The target is a head-tail connector protein from Priestia megaterium. The site is a largely helical surface with adjoining loops, which a 90-residue minibinder meets mainly through its first two helices.

Target sequence: MIVSLEQIKQYLRVELDYFDEDYFLESLILMSEEYIFNATGLKFNDNAPEIAKHVVRLLVSHWYENREIVSSQLSNKVDFTVNALLFQLKNCYFPPESGEITP

Starting binder: SRFMDEIASYAEILQARLDQMREVIAQKGRVSKEIQIEALEQIKGIAKMVLDYMDSEPVEEKDKKMYEEIKKLVKKQLKDAEELIKELKQ

Here is the predicted structure of the unmutated complex.
């Protein structure tokens, strides 16, 4: 996962020992990873760049705070910021090619 | 408060984006000037939206010092983005 469950709980101010929402929070993290992949074609793990971790934080926070709303529509502020970060991730980030990695 | 956590988070994001863009600009030829300007315009837009959001909410007295520090920081981030855009357009 791009961010740990502990990191998301700390950001959301959810108690670390409150486990009742763990599955839900993990599903939101995975959804944010799919969102990033659909927008950029990039997949990450725990070594993800800071910009990708910020996208996850914004999306998960939005969905968690708005979990009772039927629409998945982002607020104007969140939508603008997420799209800006995804543009920069796609166009200003150059991950190493797997075929170019040498020991 | 949630409000204070949110504006601090946006200020962190803004600073990280400015720092990265300074590095991108320094690596001449890797990212086109057009893309660099677009990314900086986006950073500028985020900063403006954060300032508008901060002005739209009341602040509790206990938070007033940190609120003013964050506001000062975001105003500087907006100015820094504007200056970088001007330098790129010369």
């Amino acid at each position: 996962m791009i961010v740990s469950l502990e990191q998301i709980k700390q950001y959301l101010r959810v108690e670390l020992d409150y486990f009742d929402e763990d599955y839900f929070l993990e599903s939101l993290i995975l959804m944010s990873e799919e969102y990033i992949f659909n927008a950029t074609g990039l997949k990450f793990n725990d070594n993800a760049p800071e910009i990708a971790k910020h996208v996850v934080r914004l999306l998960v926070s939005h969905w968690y705070e708005n979990r009772e709303i039927v629409s998945s529509q982002l607020s104007n502020k969140v939508d603008f910021t997420v799209n800006a970060l995804l543009f920069q991730l796609k166009n200003c980030y150059f991950p190493p090619e797997s075929g170019e990695i040498t020991p | 408060s949630r409000f204070m956590d949110e504006i601090a988070s946006y200020a962190e994001i803004l600073q990280a984006r400015l720092d990265q863009m300074r590095e991108v600009i320094a690596q001449k030829g890797r990212v086109s000037k057009e893309i660099q300007i677009e990314a900086l315009e986006q950073i500028k837009g985020i900063a403006k939206m954060v300032l508008d959001y901060m002005d739209s909410e009341p602040v509790e007295e206990k938070d007033k010092k940190m609120y003013e520090e964050i506001k000062k920081l975001v105003k500087k981030q907006l100015k820094d983005a504007e200056e970088l855009i001007k330098e790129l357009k010369q």

All structures and binding effects here are model predictions, and experiments might show something different. Every mutation is in the binder, and each design is compared with the baseline, the best design so far.

Q: Binder R17 lies against target I51 and L85, and A39 against target Q88. What does R17M+A39R do?

A: The pair is predicted to be damaging. M17 meets target A84, L85 and Q88, and R39 meets F87 and Q88. Farther away, a salt bridge to target K77 and a hydrogen bond to R57 disappear, suggesting an unfavorable shift of helix 1.

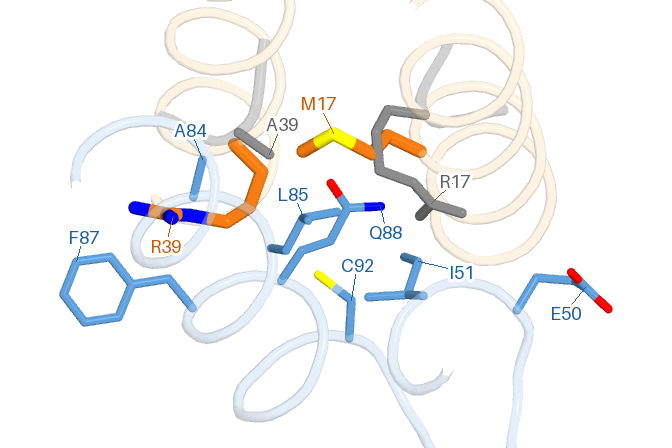
R17M+A39R near target L85, F87 and Q88, with old side chains gray, new ones orange and target residues blue. Only one of the repeated predictions is pictured each time, with dashes for its possible hydrogen bonds; some don't hold up in repeat predictions, and the text doesn't count them.

Q: Binder E6 forms a salt bridge with target K77, while E38 rests on target F87. How does E6D+E38K fare?

A: It is predicted to bind more weakly. K38 still meets target F87, but D6 touches L74 instead of K77, perhaps because aspartate is too short for the bridge.

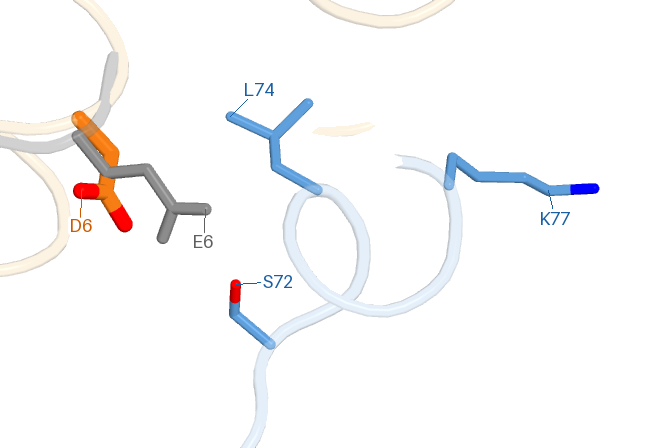
E6D with target S72, L74 and K77.

Q: Beside that bridge from E6, binder Y10 covers target L58, K77 and T81. What follows from E6Y+Y10E?

A: The predicted effect is damaging. Y6 only grazes target K77, and E10 trades the ring's contacts for a hydrogen bond to H54. One polar link probably cannot replace both bridge and packing.

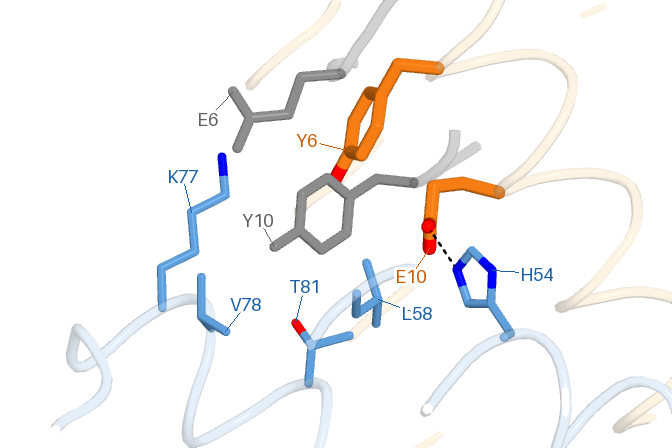
E6Y+Y10E with target H54, L58, K77 and T81.

Q: Binder Y10 contacts target L58, K77 and T81, E12 pairs with R57, and V24 brushes C92. What about Y10F+E12Q+V24G?

A: Much weaker binding is predicted, with no reliable placement of the binder. Losing a hydroxyl, losing a charge or loosening helix 1 with glycine could each contribute.

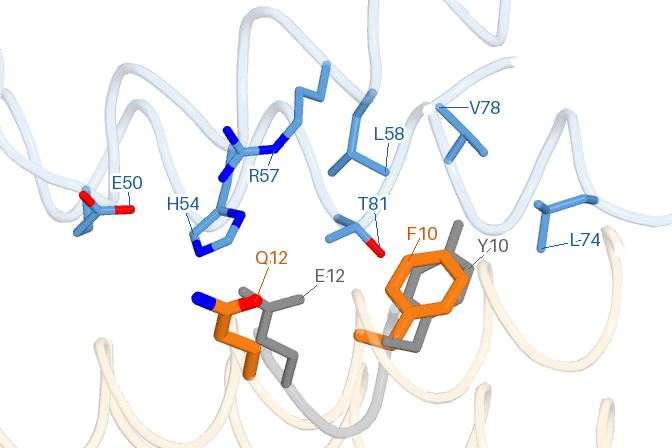
Y10F+E12Q with target R57, L58 and T81.

Q: Binder S9, in helix 1, hydrogen-bonds to target R57. Does S9N change anything?

A: It is predicted to be tolerated, with no clear gain, so S9 stays. N9 touches and hydrogen-bonds to target Y11, apparently exchanging one polar partner for another.

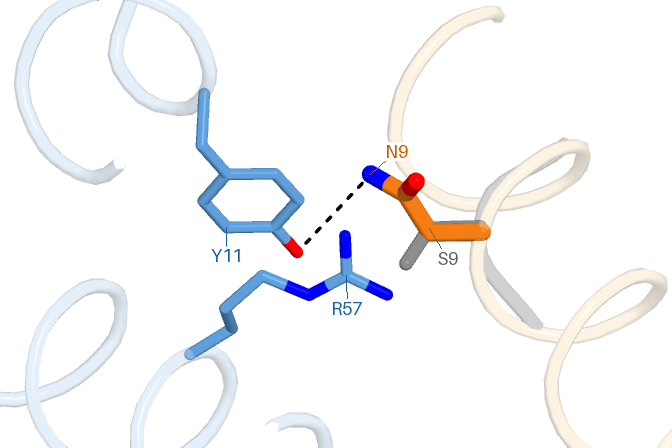
S9N with target Y11 and R57.

Q: Binder E6 and Y10 both contact target K77, and loop residue V31 meets target C92 and F94. What happens with E6R+Y10K+V31I?

A: This is predicted to be severely damaging, and the binding arrangement becomes uncertain. Two new positive charges near target K77 may repel it, although V31I could also matter.

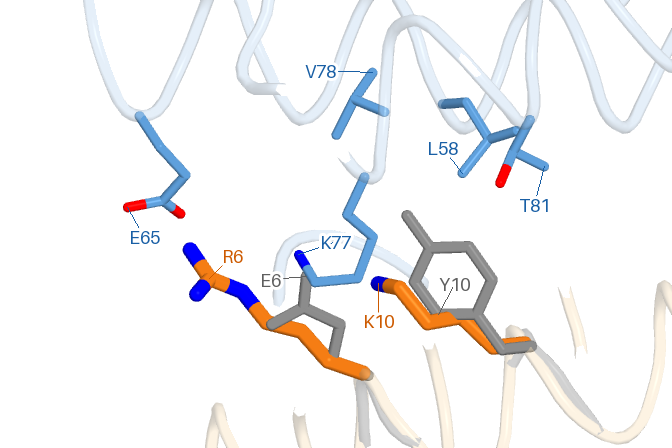
E6R+Y10K laid onto the earlier design's pose, with target L58, E65 and K77.

Q: Binder R17 touches target I51 and L85, while Q42 contacts A84 and F87 and hydrogen-bonds to Q88. How does R17M+Q42E compare?

A: It is predicted to bind more tightly and becomes the baseline. M17 settles against target A84, L85 and Q88. E42 gives up the hydrogen bond, while binder Q20 gains one to target Q88. Methionine plausibly suits this mostly nonpolar patch, but R17M also appeared in a weaker design, so neither mutation earns sole credit.

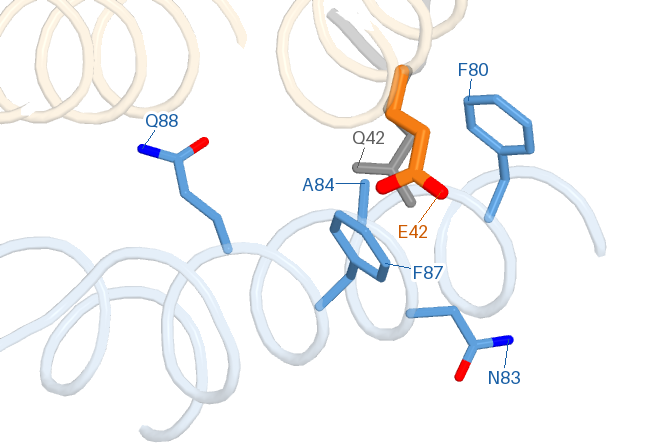
Q42E with target A84, F87 and Q88.

Q: Binder S9 now hydrogen-bonds to target Y11. What does S9N do here?

A: Predicted binding is essentially unchanged, and serine is kept. N9 preserves the bond and adds contact with target Y11, so either small polar residue seems adequate.

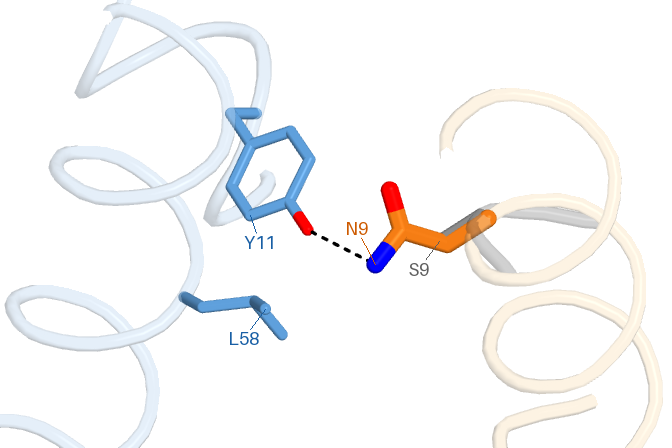
S9N with target Y11 and L58.

Q: Binder Q20 hydrogen-bonds to target Q88 and the C92 backbone, while I35 and A39 lie on target F87. What comes of Q20F+I35T+A39R?

A: The combination is predicted to be advantageous and is carried forward. F20 nestles among target I51, Q88, C92 and Y93, R39 spans F87, Q88 and C92, and T35 makes little contact. Burying a ring in a largely hydrophobic pocket may outweigh the lost hydrogen bonds, though F20 is not tested alone.

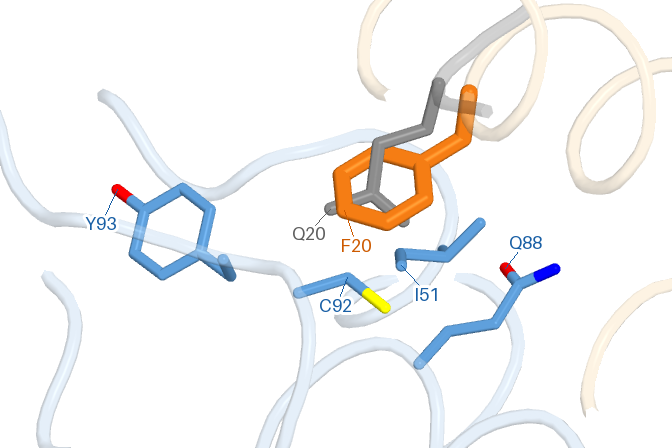
Q20F with target I51, Q88, C92 and Y93.

Q: Binder F20 occupies that pocket, M17 adjoins target L85, and M49 meets target K77 and F80. What is the effect of M17I+F20R+M49Y?

A: The design is predicted to bind far more weakly and has no dependable bound arrangement. A charge in the pocket is a plausible cause, but the branched I17 or bulky Y49 may also fit poorly.

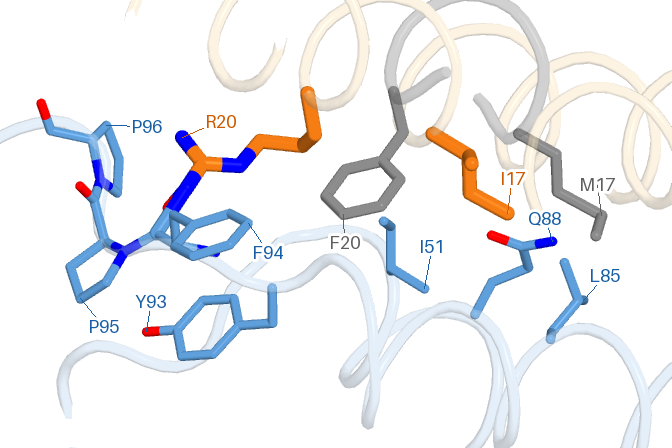
M17I+F20R with target I51, L85, Q88 and Y93.

Q: Binder I13, in helix 1, sits among target H54, L58 and L85. How does I13V fare?

A: It is predicted to be damaging. V13 touches target H54, T81 and L85 but loses L58, suggesting that one carbon fewer leaves this hollow underfilled.

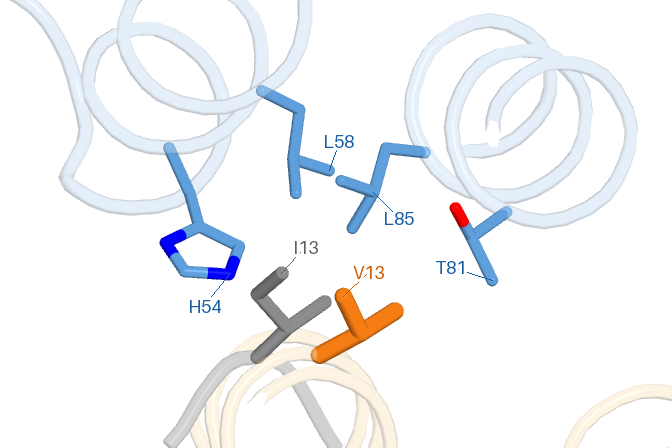
I13V with target H54, L58, T81 and L85.

Q: Binder loop residue R30 leans on target F94, and R39 on F87, Q88 and C92. What about R30K+R39V?

A: Both together are predicted to be tolerated, without displacing the baseline. K30 keeps target F94, and V39 keeps F87 and Q88. Neither position appears to need arginine specifically.

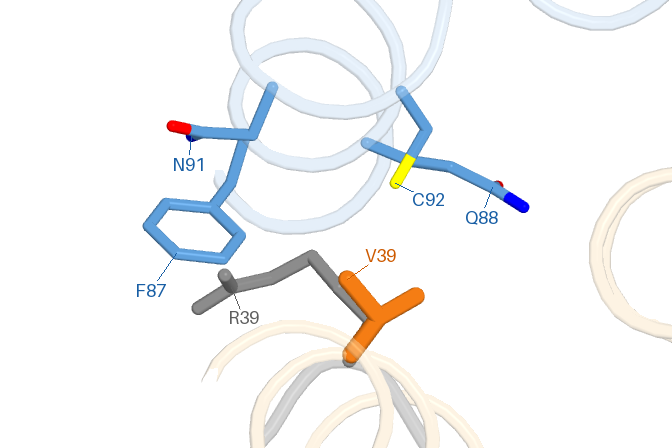
R39V with target F87, Q88 and C92.

Q: Binder V24 touches target C92, R39 spans F87, Q88 and C92, and G45 scarcely reaches F80. What does V24I+R39H+G45V do?

A: Much weaker binding is predicted. I24 keeps target C92, H39 hydrogen-bonds to Q88, and V45 meets F80. However, binder F20 loses target I51, and binder M17 and M21 lose packing against target Q88. Added bulk may pry helix 1 away.

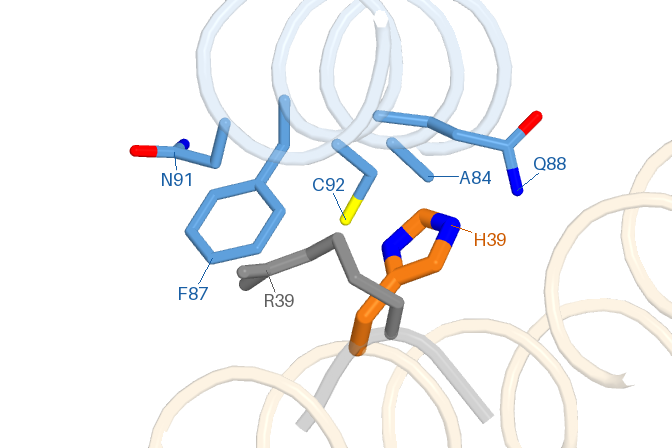
R39H with target A84, F87 and Q88.

Q: Binder I43, in helix 2, makes only glancing contact with target Q88. What follows from I43T?

A: The mutation is predicted to be advantageous and joins the baseline. T43 hydrogen-bonds to target Q88, while the backbone bond from binder M17 to that residue disappears. A small hydroxyl-bearing side chain probably suits the amide better than a hydrocarbon does.

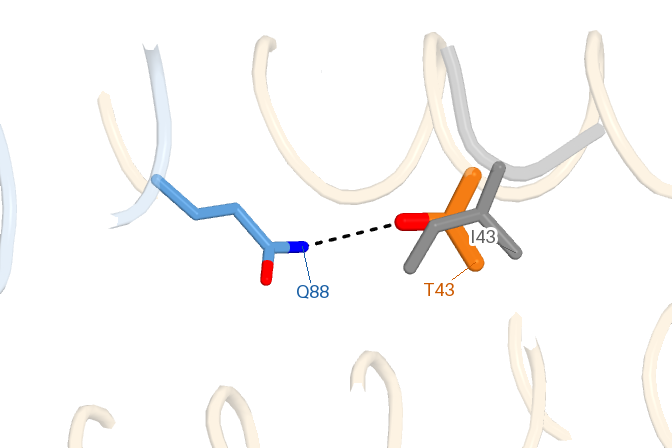
I43T with target Q88.

Q: Binder A16 lies just at the reach of target E50, I51 and H54, and Y53 rests on target K77. How does A16L+Y53F compare?

A: It is predicted to be strongly damaging. L16 contacts target H54 and F53 retains K77, but binder T43 loses its bond to target Q88. Leucine may be too large for the gap.

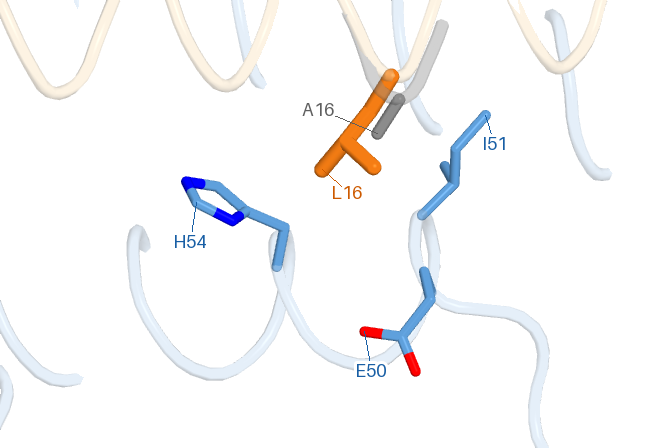
A16L with target E50, I51 and H54.

Q: What happens with A16F alone, again replacing the alanine that skims target E50, I51 and H54?

A: Predicted binding is far weaker. F16 contacts all three, yet the bond between binder T43 and target Q88 vanishes again. Bulk at position 16 seems to disturb the fit elsewhere.

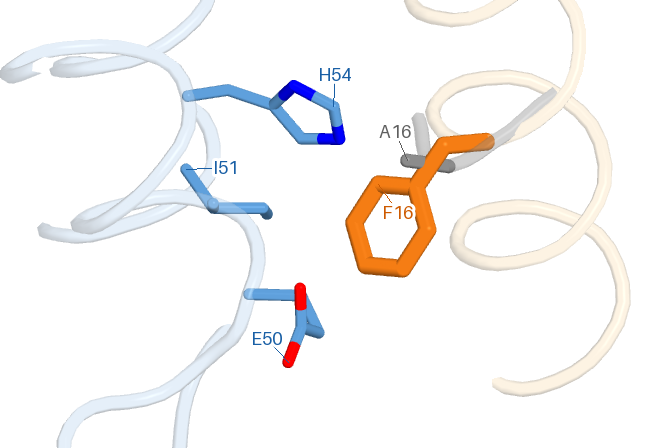
A16F with target E50, I51 and H54.

Q: Binder G45, in helix 2, hardly contacts target F80. What is the effect of G45W?

A: It is predicted to bind much more weakly. W45 lies against target F80, but binder I13 loses target T81 and binder Y53 loses target K77. As with the earlier valine, a side chain here may act as a wedge.

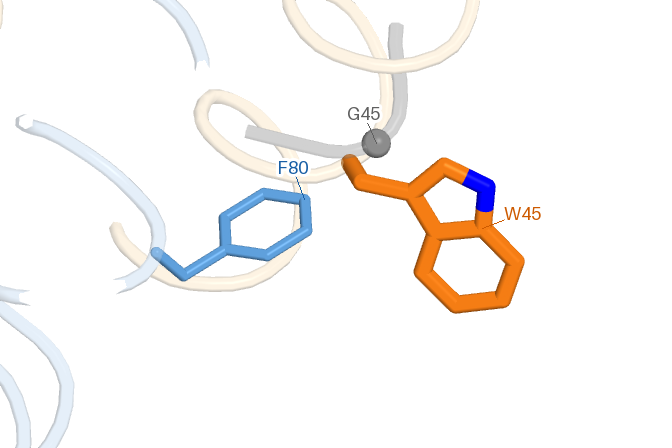
G45W with target F80.

Q: Binder E42 touches target F80 and A84, and Y53 touches target K77. How does E42D+Y53M fare?

A: The pair is predicted to be tolerated, leaving the baseline in place. D42 keeps only target A84, and M53 still meets K77. These contacts appear forgiving of side-chain shape.

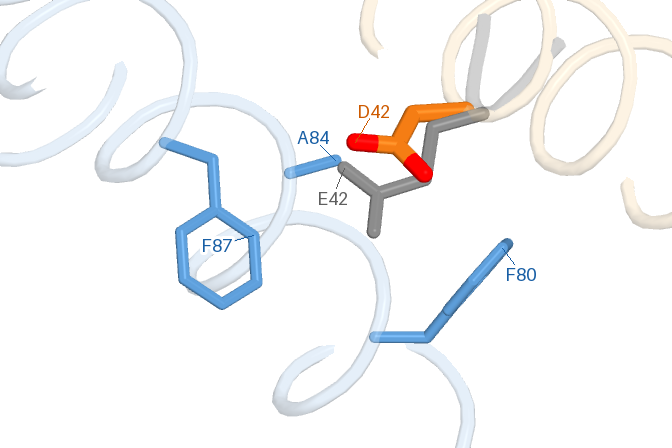
E42D with target F80, A84 and F87.

Q: Binder R2 pairs with target E65, I13 contacts H54, L58, T81 and L85, and M49 meets K77 and F80. What comes of R2Y+I13L+M49A?

A: The prediction is severely damaging. Y2 and A49 have no lasting target partners, and L13 keeps only target T81 and L85. Losses of salt bridge and packing probably add up, but their shares cannot be separated.

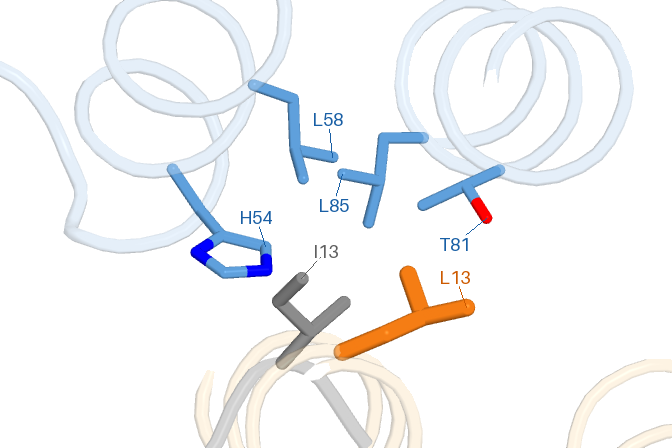
I13L with target H54, L58, T81 and L85.

The best design overall carries R17M+Q20F+I35T+A39R+Q42E+I43T. It is predicted to bind far more tightly than the start, with a confidently modelled interface.

Final binder: SRFMDEIASYAEILQAMLDFMREVIAQKGRVSKETQIERLEETKGIAKMVLDYMDSEPVEEKDKKMYEEIKKLVKKQLKDAEELIKELKQ

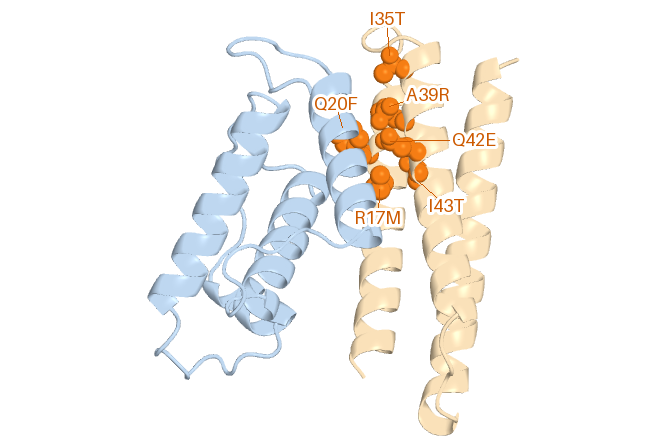
The final complex, with the target pale blue, the binder pale orange and side chains that differ from the start as orange spheres.

For this target, the predictions favor a hydrophobic stripe along binder helix 1: Y10 against target K77 and T81, isoleucine at 13 among H54, L58 and L85, methionine at 17 by A84 and L85, and an aromatic ring at 20 between I51 and Y93. Binder I46 and M49 cover target F80 from helix 2, and binder V31 meets target C92 and F94. The evidence is most direct for I13, since changes at 10, 17, 20 and 49 always come with others.

The favored polar contacts are binder T43 with target Q88 and a small polar residue at 9 with target Y11. The final model also pairs binder R2 and D5 with target E65 and R13. Binder positions 30, 39, 42 and 53 accept some variation. The predictions argue against bulk at 16 or 45, shortening I13 and, less certainly, charges at 10 or 20 or replacing E6.